# Fitting a nanobody to the helices of an acyl carrier protein

How does a binder grip a surface where oily and polar groups sit side by side? This site on a Streptomyces acyl carrier protein mixes helical valines, which favor burial, with acidic and amide side chains that need water or a polar partner. Neighboring loops add backbone groups that can form hydrogen bonds.

The target sequence: MSDTTRSADLRDVMGQVLGVDASELADDFGPNQVATWTSLKHLELVVSLEEVYGVSLTQQDVRAMRSVAAVREILAGHGVTA

The starting binder, a 118-residue nanobody: QVQLVESGGGLVQAGGSLRLSCVVSGSNIKNQTMGWYRQAPGKQRELVAAIDGDGNTNYVDSVKGRFTISKDNAKKTVYLQMNSLKPEDTADYFCNLSFRRIIILDVWGQGTQVTVSS

In silico complex, binder last:
Amino acid sequence: MSDTTRSADLRDVMGQVLGVDASELADDFGPNQVATWTSLKHLELVVSLEEVYGVSLTQQDVRAMRSVAAVREILAGHGVTA
Amino acid sequence: QVQLVESGGGLVQAGGSLRLSCVVSGSNIKNQTMGWYRQAPGKQRELVAAIDGDGNTNYVDSVKGRFTISKDNAKKTVYLQMNSLKPEDTADYFCNLSFRRIIILDVWGQGTQVTVSS
């Protein structure tokens, strides 16, 4: 099992959705810093976070997703330490 | 981060029983598909049992009627009750959380060894 994932980090999830290497996702990384973070990708990110973390994000949460740090805080508000 | 930890493996005589546990951290399991897989030495990993978010279960034919998968959402724990164990059930058993609806990302535990002596 050479490709077995023992844990799932937030930046791995976001990187897969956005088409960005997880190493480029600093805490202040947001939609204004990369062309691939389109409105469609934003919605795909919402659904992916809901699947991975088992949460239901509100419209307020979705609008507040403006950085990696903001996503981490939103998930914390849902009881998930990412 | 999402992580899974298995426990409950060990050495048991044929015909005996074991209950495996898988504790999940960093995610809720209420709406997620979880499974138990096993891998014997020199063999490929195979699905043993799965449980989806609605509680529907699926089993490989060789364990039907002997193994039962269940979950406790409040404890974030998935169980595998293994009854009527046979030597051919000897394997490393792995818990899995699969994210294949939207994103292809599987999370695995470290495994717990089950050895069934004849």
């Amino acid at each position: 099992m050479s490709d077995t994932t023992r844990s799932a980090d937030l930046r791995d999830v976001m990187g897969q959705v956005l088409g960005v290497d997880a190493s480029e996702l600093a805490d202040d990384f947001g939609p204004n810093q990369v062309a691939t973070w389109t409105s469609l990708k934003h919605l795909e990110l919402v659904v992916s976070l809901e699947e991975v973390y088992g949460v239901s994000l509100t419209q307020q949460d979705v609008r507040a997703m403006r950085s990696v740090a903001a996503v981490r805080e939103i998930l914390a508000g849902h009881g998930v330490t990412a | 981060q999402v992580q899974l930890v298995e426990s409950g493996g060990g050495l048991v005589q044929a015909g005996g029983s074991l209950r495996l546990s898988c504790v999940v951290s960093g995610s809720n399991i209420k709406n997620q598909t979880m499974g138990w897989y096993r891998q014997a030495p020199g063999k490929q990993r195979e699905l043993v049992a799965a449980i989806d978010g609605d509680g529907n279960t699926n089993y490989v034919d060789s364990v039907k009627g002997r193994f039962t998968i269940s979950k406790d959402n409040a404890k974030k724990t998935v169980y595998l009750q293994m009854n009527s164990l046979k030597p051919e059930d000897t394997a490393d058993y792995f818990c899995n959380l699969s994210f294949r609806r939207i994103i292809i990302l599987d999370v695995w535990g470290q495994g717990t060894q089950v050895t069934v002596s004849s």

All structures and binding effects here are computed, and none is measured. Numbering runs sequentially along each chain, with no antibody scheme. Residues belong to the binder unless marked as the target's, and each design is compared with its parent, the best design so far.

At the start, the CDR1 loop meets target E51 through G54, while CDR3 reaches across target V13, Q16, V47, S48, E51 and V52. Framework residues lie along the target's N-terminal segment.

## CDR3 and its surroundings

Q: What does S27G/I102L do?

A: Predicted affinity is about unchanged, so the parent stays. In CDR1, glycine gives up the serine's hydrogen bond to the target V52 backbone and its contact with target Y53. In CDR3, residue 102 moves from target V47 and S48 to V13 and Q16. New backbone hydrogen bonds from N28, L102 and L105 may offset the losses.

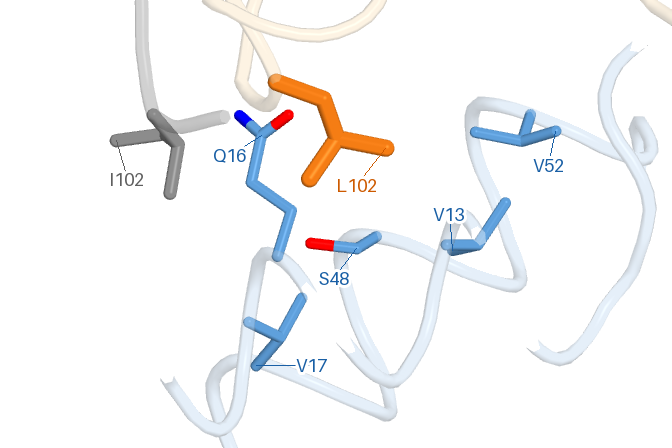
I102L near target V13, Q16 and S48, with the old binder laid onto the new pose, the old side chain gray, the new one orange and the target blue. Each close-up shows one of several predicted models, with close polar atoms joined by dashes; the description keeps to bonds found in a majority of the models.

Q: How does F99E/R101G/I103V/D106S, all in CDR3, fare?

A: It is inferior by the score and is dropped. In the parent, F99 and R101 rest against target E51, F99 also covers target V52, I103 meets target V13 and Q16, and D106 grazes target T5. The variant has no reliable pose. Replacing a ring with an acid beside target E51 could be costly, but four changes share the result.

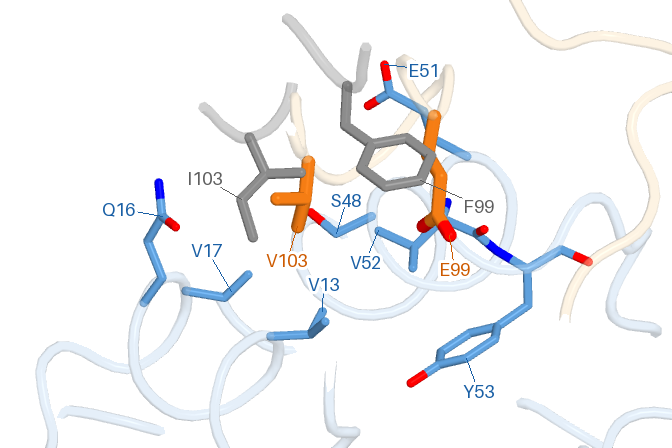
I103V and F99E, overlaid on the parent's pose, near target V13, Q16, E51 and V52.

Q: What about S98R/V107T?

A: Predicted affinity decreases, and the pair is discarded. S98 has no lasting target contact, while V107 leans on target S7. No dependable pose emerges, so either the bulky arginine or the more polar threonine could be responsible.

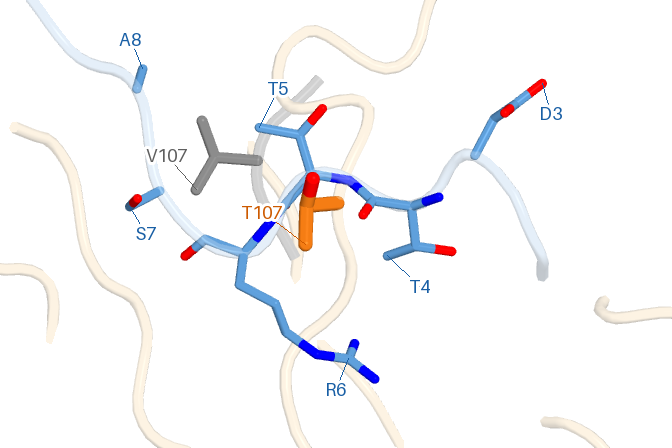
V107T, overlaid on the parent's pose, beside target T5, R6 and S7.

Q: Does D54E/I103V make a difference?

A: It scores about level with the parent, which is retained. Residue 54, in CDR2, makes no steady contact as either acid. The shorter V103 still touches target Q16 and trades target V13 for S48.

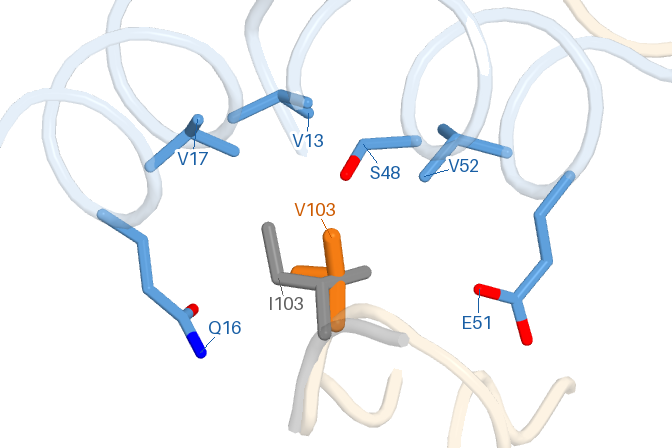
I103V among target V13, Q16 and S48.

## CDR1 at the end of a helix

Q: What happens with Q32R?

A: The design is inferior by the score and is set aside. The amide of Q32 hydrogen-bonds to the backbone of target E51 and V52. Arginine might seem a natural partner for a glutamate, but it yields no trustworthy pose, perhaps because it is too long to preserve those bonds.

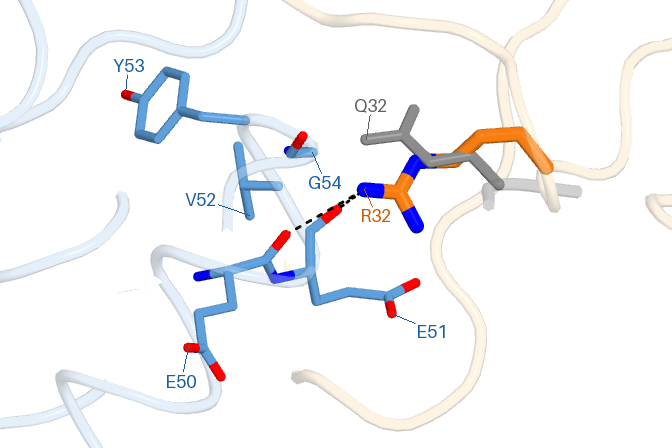
Q32R beside target E51, V52 and Y53.

Q: And S27D?

A: Predicted affinity decreases, so serine stays. Its hydroxyl bonds to the target V52 backbone, and the residue touches target Y53. The aspartate design cannot be placed with confidence. A plausible reason is that a carboxylate cannot donate a hydrogen bond and sits poorly near backbone carbonyls.

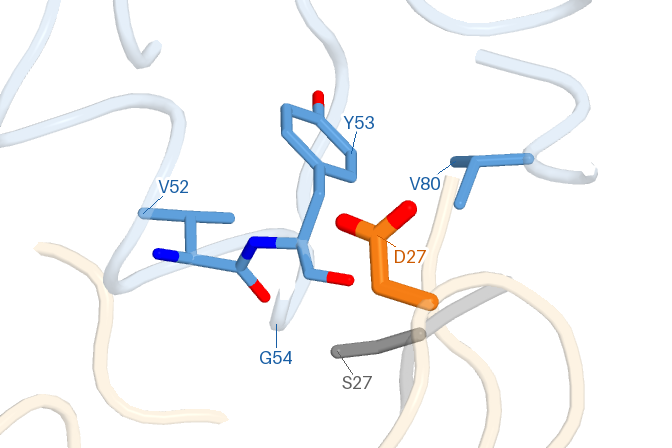
S27D, overlaid on the parent's pose, near target V52, Y53 and G54.

Q: Where does K30R/I103V lead?

A: Predicted affinity increases greatly, and this design becomes the parent. K30 has no steady contact, whereas R30 brushes target G54. V103 replaces firmer packing on target V13 and Q16 with light touches on those two, V17 and S48. Such faint contacts do not explain the gain. The earlier tie with D54E/I103V hints that R30 matters, but it is never tested alone.

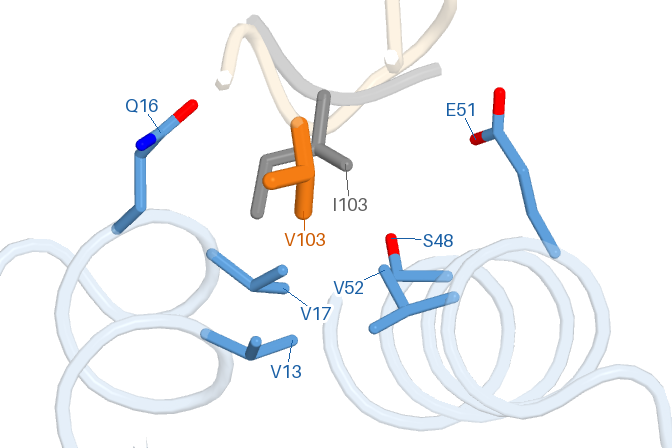
I103V near target V13, Q16, V17 and S48.

## The loops around target E51

Q: What comes of N28D/I102P/I104G/D106E?

A: It is superior by the score, and all four changes carry forward. I102 lies on target E44 and V47 in the parent, while P102 nestles against target V13, Q16, V17 and S48. G104 loses a backbone hydrogen bond to target Q16, and residue 106 still only skims target T5. D28 shifts its backbone bond from target Y53 to V52.

Elsewhere, R100 gains a salt bridge to target E51 and R101 settles onto target V47 and S48, although V2 and S27 leave target Y53. Rigid proline and flexible glycine may reshape CDR3 together, but no single change can take the credit.

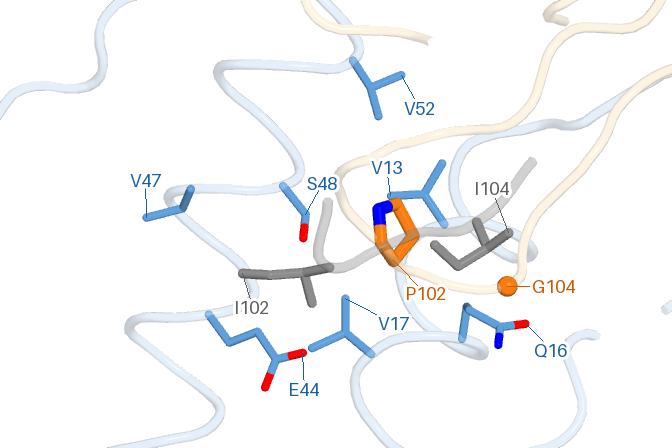
I102P and I104G near target V13, Q16, V17 and S48.

Q: How does N31Y compare?

A: Predicted affinity increases, making this the new parent. N31 scarcely reaches target E51, while tyrosine packs against it. The broad ring probably covers the glutamate's carbon stem, and its hydroxyl suits a polar edge.

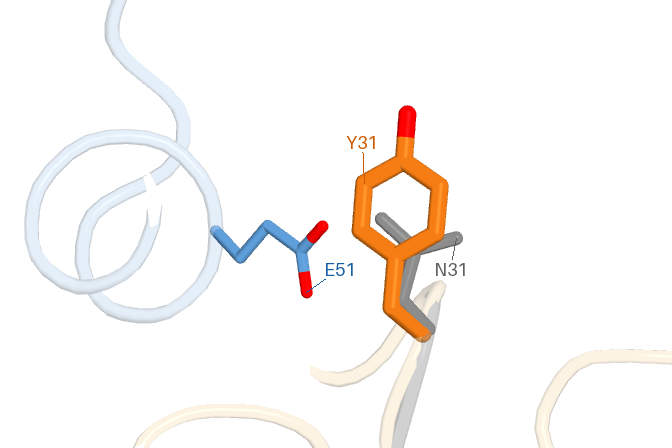
N31Y next to target E51.

Q: What is the effect of R101F?

A: This design is inferior by the score, so arginine remains. Both side chains lie on target V47, S48 and E51, and farther away Q1 loses its hydrogen bond to target S7. The local contacts do not explain the decline, though a positive charge may suit target E51 better than a neutral ring.

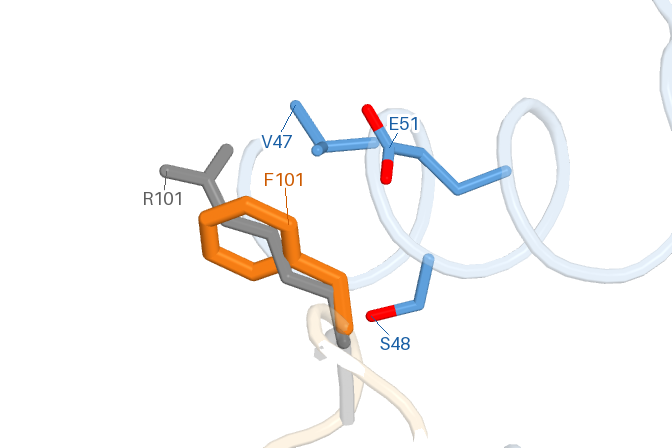
R101F against target V47, S48 and E51.

## The rim around target V52

Q: What does S27R bring?

A: Predicted affinity decreases sharply, and the parent stands. Arginine keeps the bond to the target V52 backbone, adds one to the E51 backbone and reaches target Y53. However, D28 loses its hold on target V52 and G54, and the contacts of Q1 and V2 rearrange. The long side chain appears to make its contacts at its neighbors' expense.

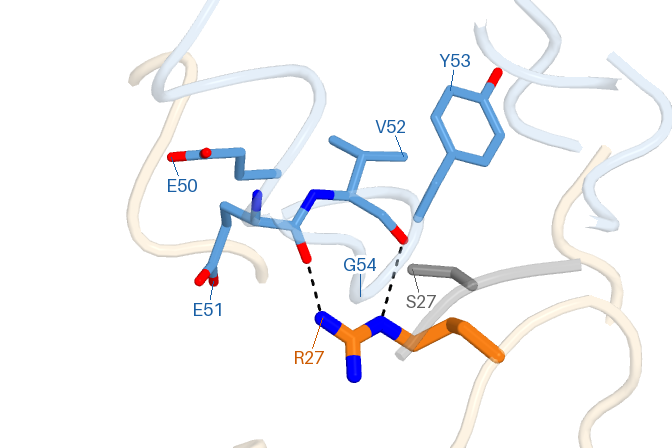
S27R near target E51, V52, Y53 and G54.

Q: How does F99D turn out?

A: It is far inferior by the score and is not kept. F99 covers target V52, and with aspartate no convincing pose is found. The change likely removes a hydrophobic contact while bringing negative charge near target E51, consistent with the earlier design containing F99E.

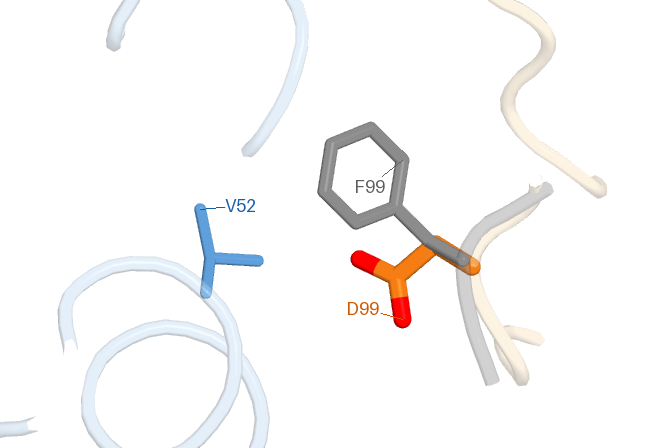
F99D, overlaid on the parent's pose, beside target V52.

Q: Does D28L alter the picture?

A: Predicted affinity holds about steady, and D28 stays. Leucine keeps both the backbone bond to target V52 and the contact with target G54. R101 gains a salt bridge to target E51, while Q32 loses its bond to that residue's backbone. Position 28 seems to work mainly through its main chain.

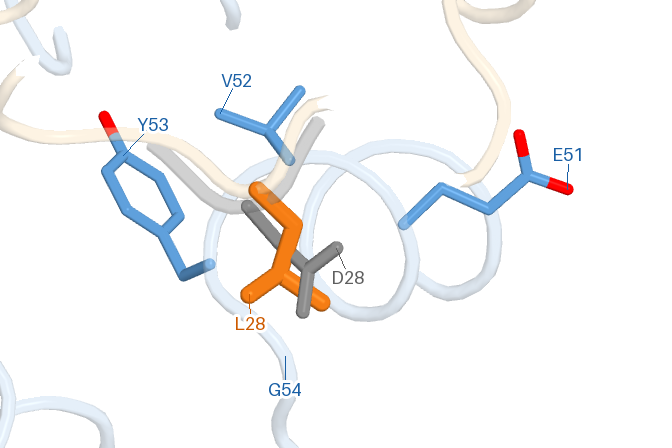
D28L near target V52, Y53 and G54.

Q: What about M34I/S98T?

A: The score shows little difference, so the parent is unchanged. Neither position contacts the target steadily before or after, which may be why these conservative changes are tolerated.

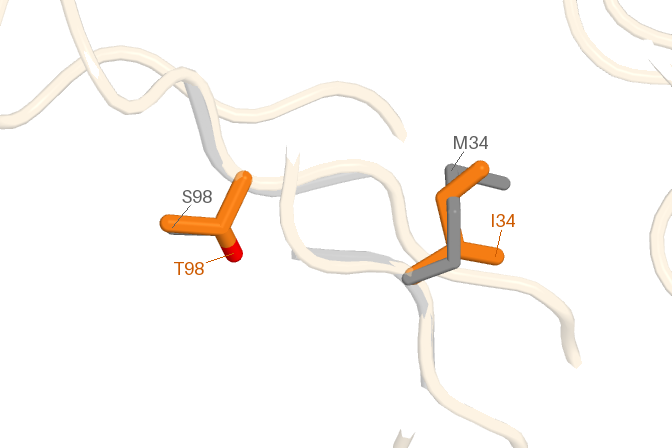
M34I and S98T, with no target residue close enough to be drawn.

## CDR3 along target D12 to V17

Q: What follows from L105H?

A: Predicted affinity decreases steeply, and leucine is retained. L105 sits against target D12 and V13, whereas the histidine design lacks a reliable pose. A flat, polar ring is probably a poor substitute for an aliphatic contact with valine.

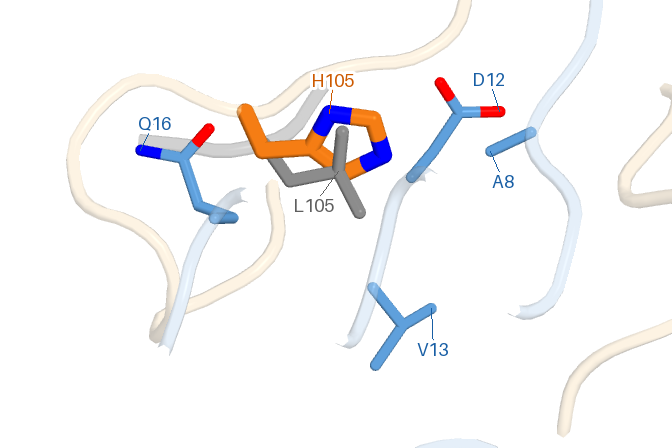
L105H, overlaid on the parent's pose, near target D12, V13 and Q16.

Q: And G104T?

A: The design is far inferior by the score, so glycine stays. Threonine turns a faint touch on target Q16 into a hydrogen bond. Yet V103 loses its backbone bond to that glutamine, and P102 comes off target V13 and V17. Isoleucine occupies position 104 in earlier parents, so the preference for glycine may be specific to the proline-containing loop.

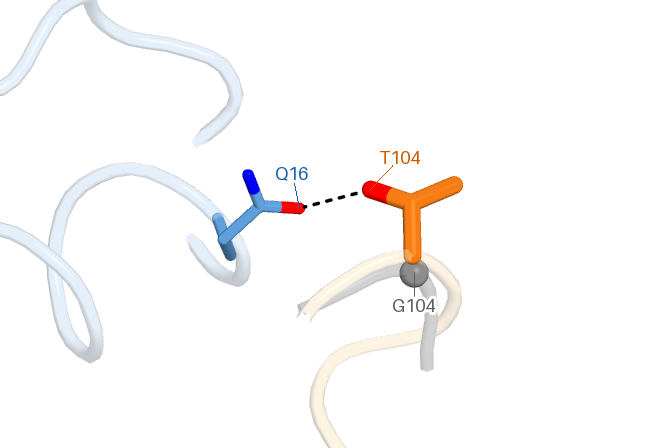
G104T beside target Q16.

Q: How does Q32V/R101L/L105F/V107S do?

A: Predicted affinity decreases by a wide margin, and the design is dropped. In the parent, Q32 bonds to the target E51 backbone, R101 lies on target V47, S48 and E51, L105 meets target D12 and V13, and V107 touches target R6 and S7. The variant has no credible pose, and the loss cannot be assigned to one change.

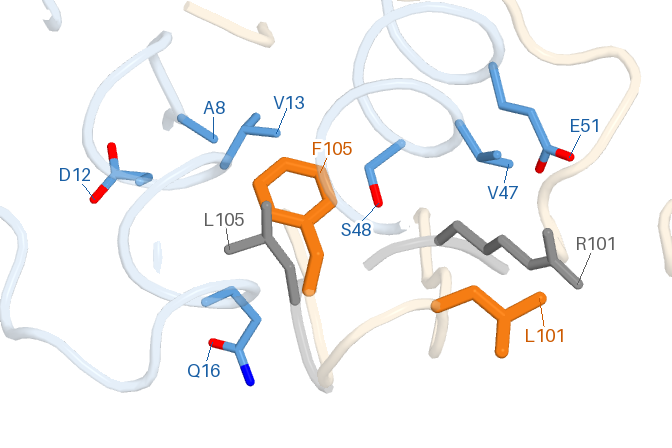
R101L and L105F, overlaid on the parent's pose, near target D12, V13, V47, S48 and E51.

## What this target wants

The best design carries N28D/K30R/N31Y/I102P/I103V/I104G/D106E. It is far superior to the start by the score, with a moderately confident predicted interface.

Its sequence: QVQLVESGGGLVQAGGSLRLSCVVSGSDIRYQTMGWYRQAPGKQRELVAAIDGDGNTNYVDSVKGRFTISKDNAKKTVYLQMNSLKPEDTADYFCNLSFRRPVGLEVWGQGTQVTVSS

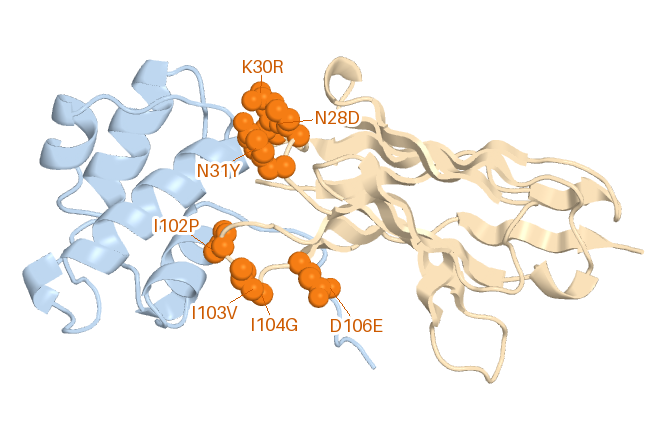
The whole final complex, with the target pale blue, the binder pale orange and side chains that differ from the start as orange spheres.

The predictions favor nonpolar cover for the target's valines: F99 on V52, P102 on V13 and V17, and L105 on V13. They favor glycine at 104 in this loop, with the V103 backbone bonded to target Q16. Around target E51, the modelled interface uses R100 for a salt bridge and R101 and Y31 for packing.

At the helix end, the predictions favor a small, uncharged residue at 27 and glutamine at 32 to meet the target backbone, while position 28 accepts varied side chains. R30 belongs to the favored combination, though its role is unclear. Q1, V2, V107 and W108 line the target's N-terminal segment.

The changes to avoid, by these predictions, are an acid at 99, a charge at 27, arginine at 32, phenylalanine at 101, histidine at 105 and any new hydrogen bond that costs neighboring residues their contacts.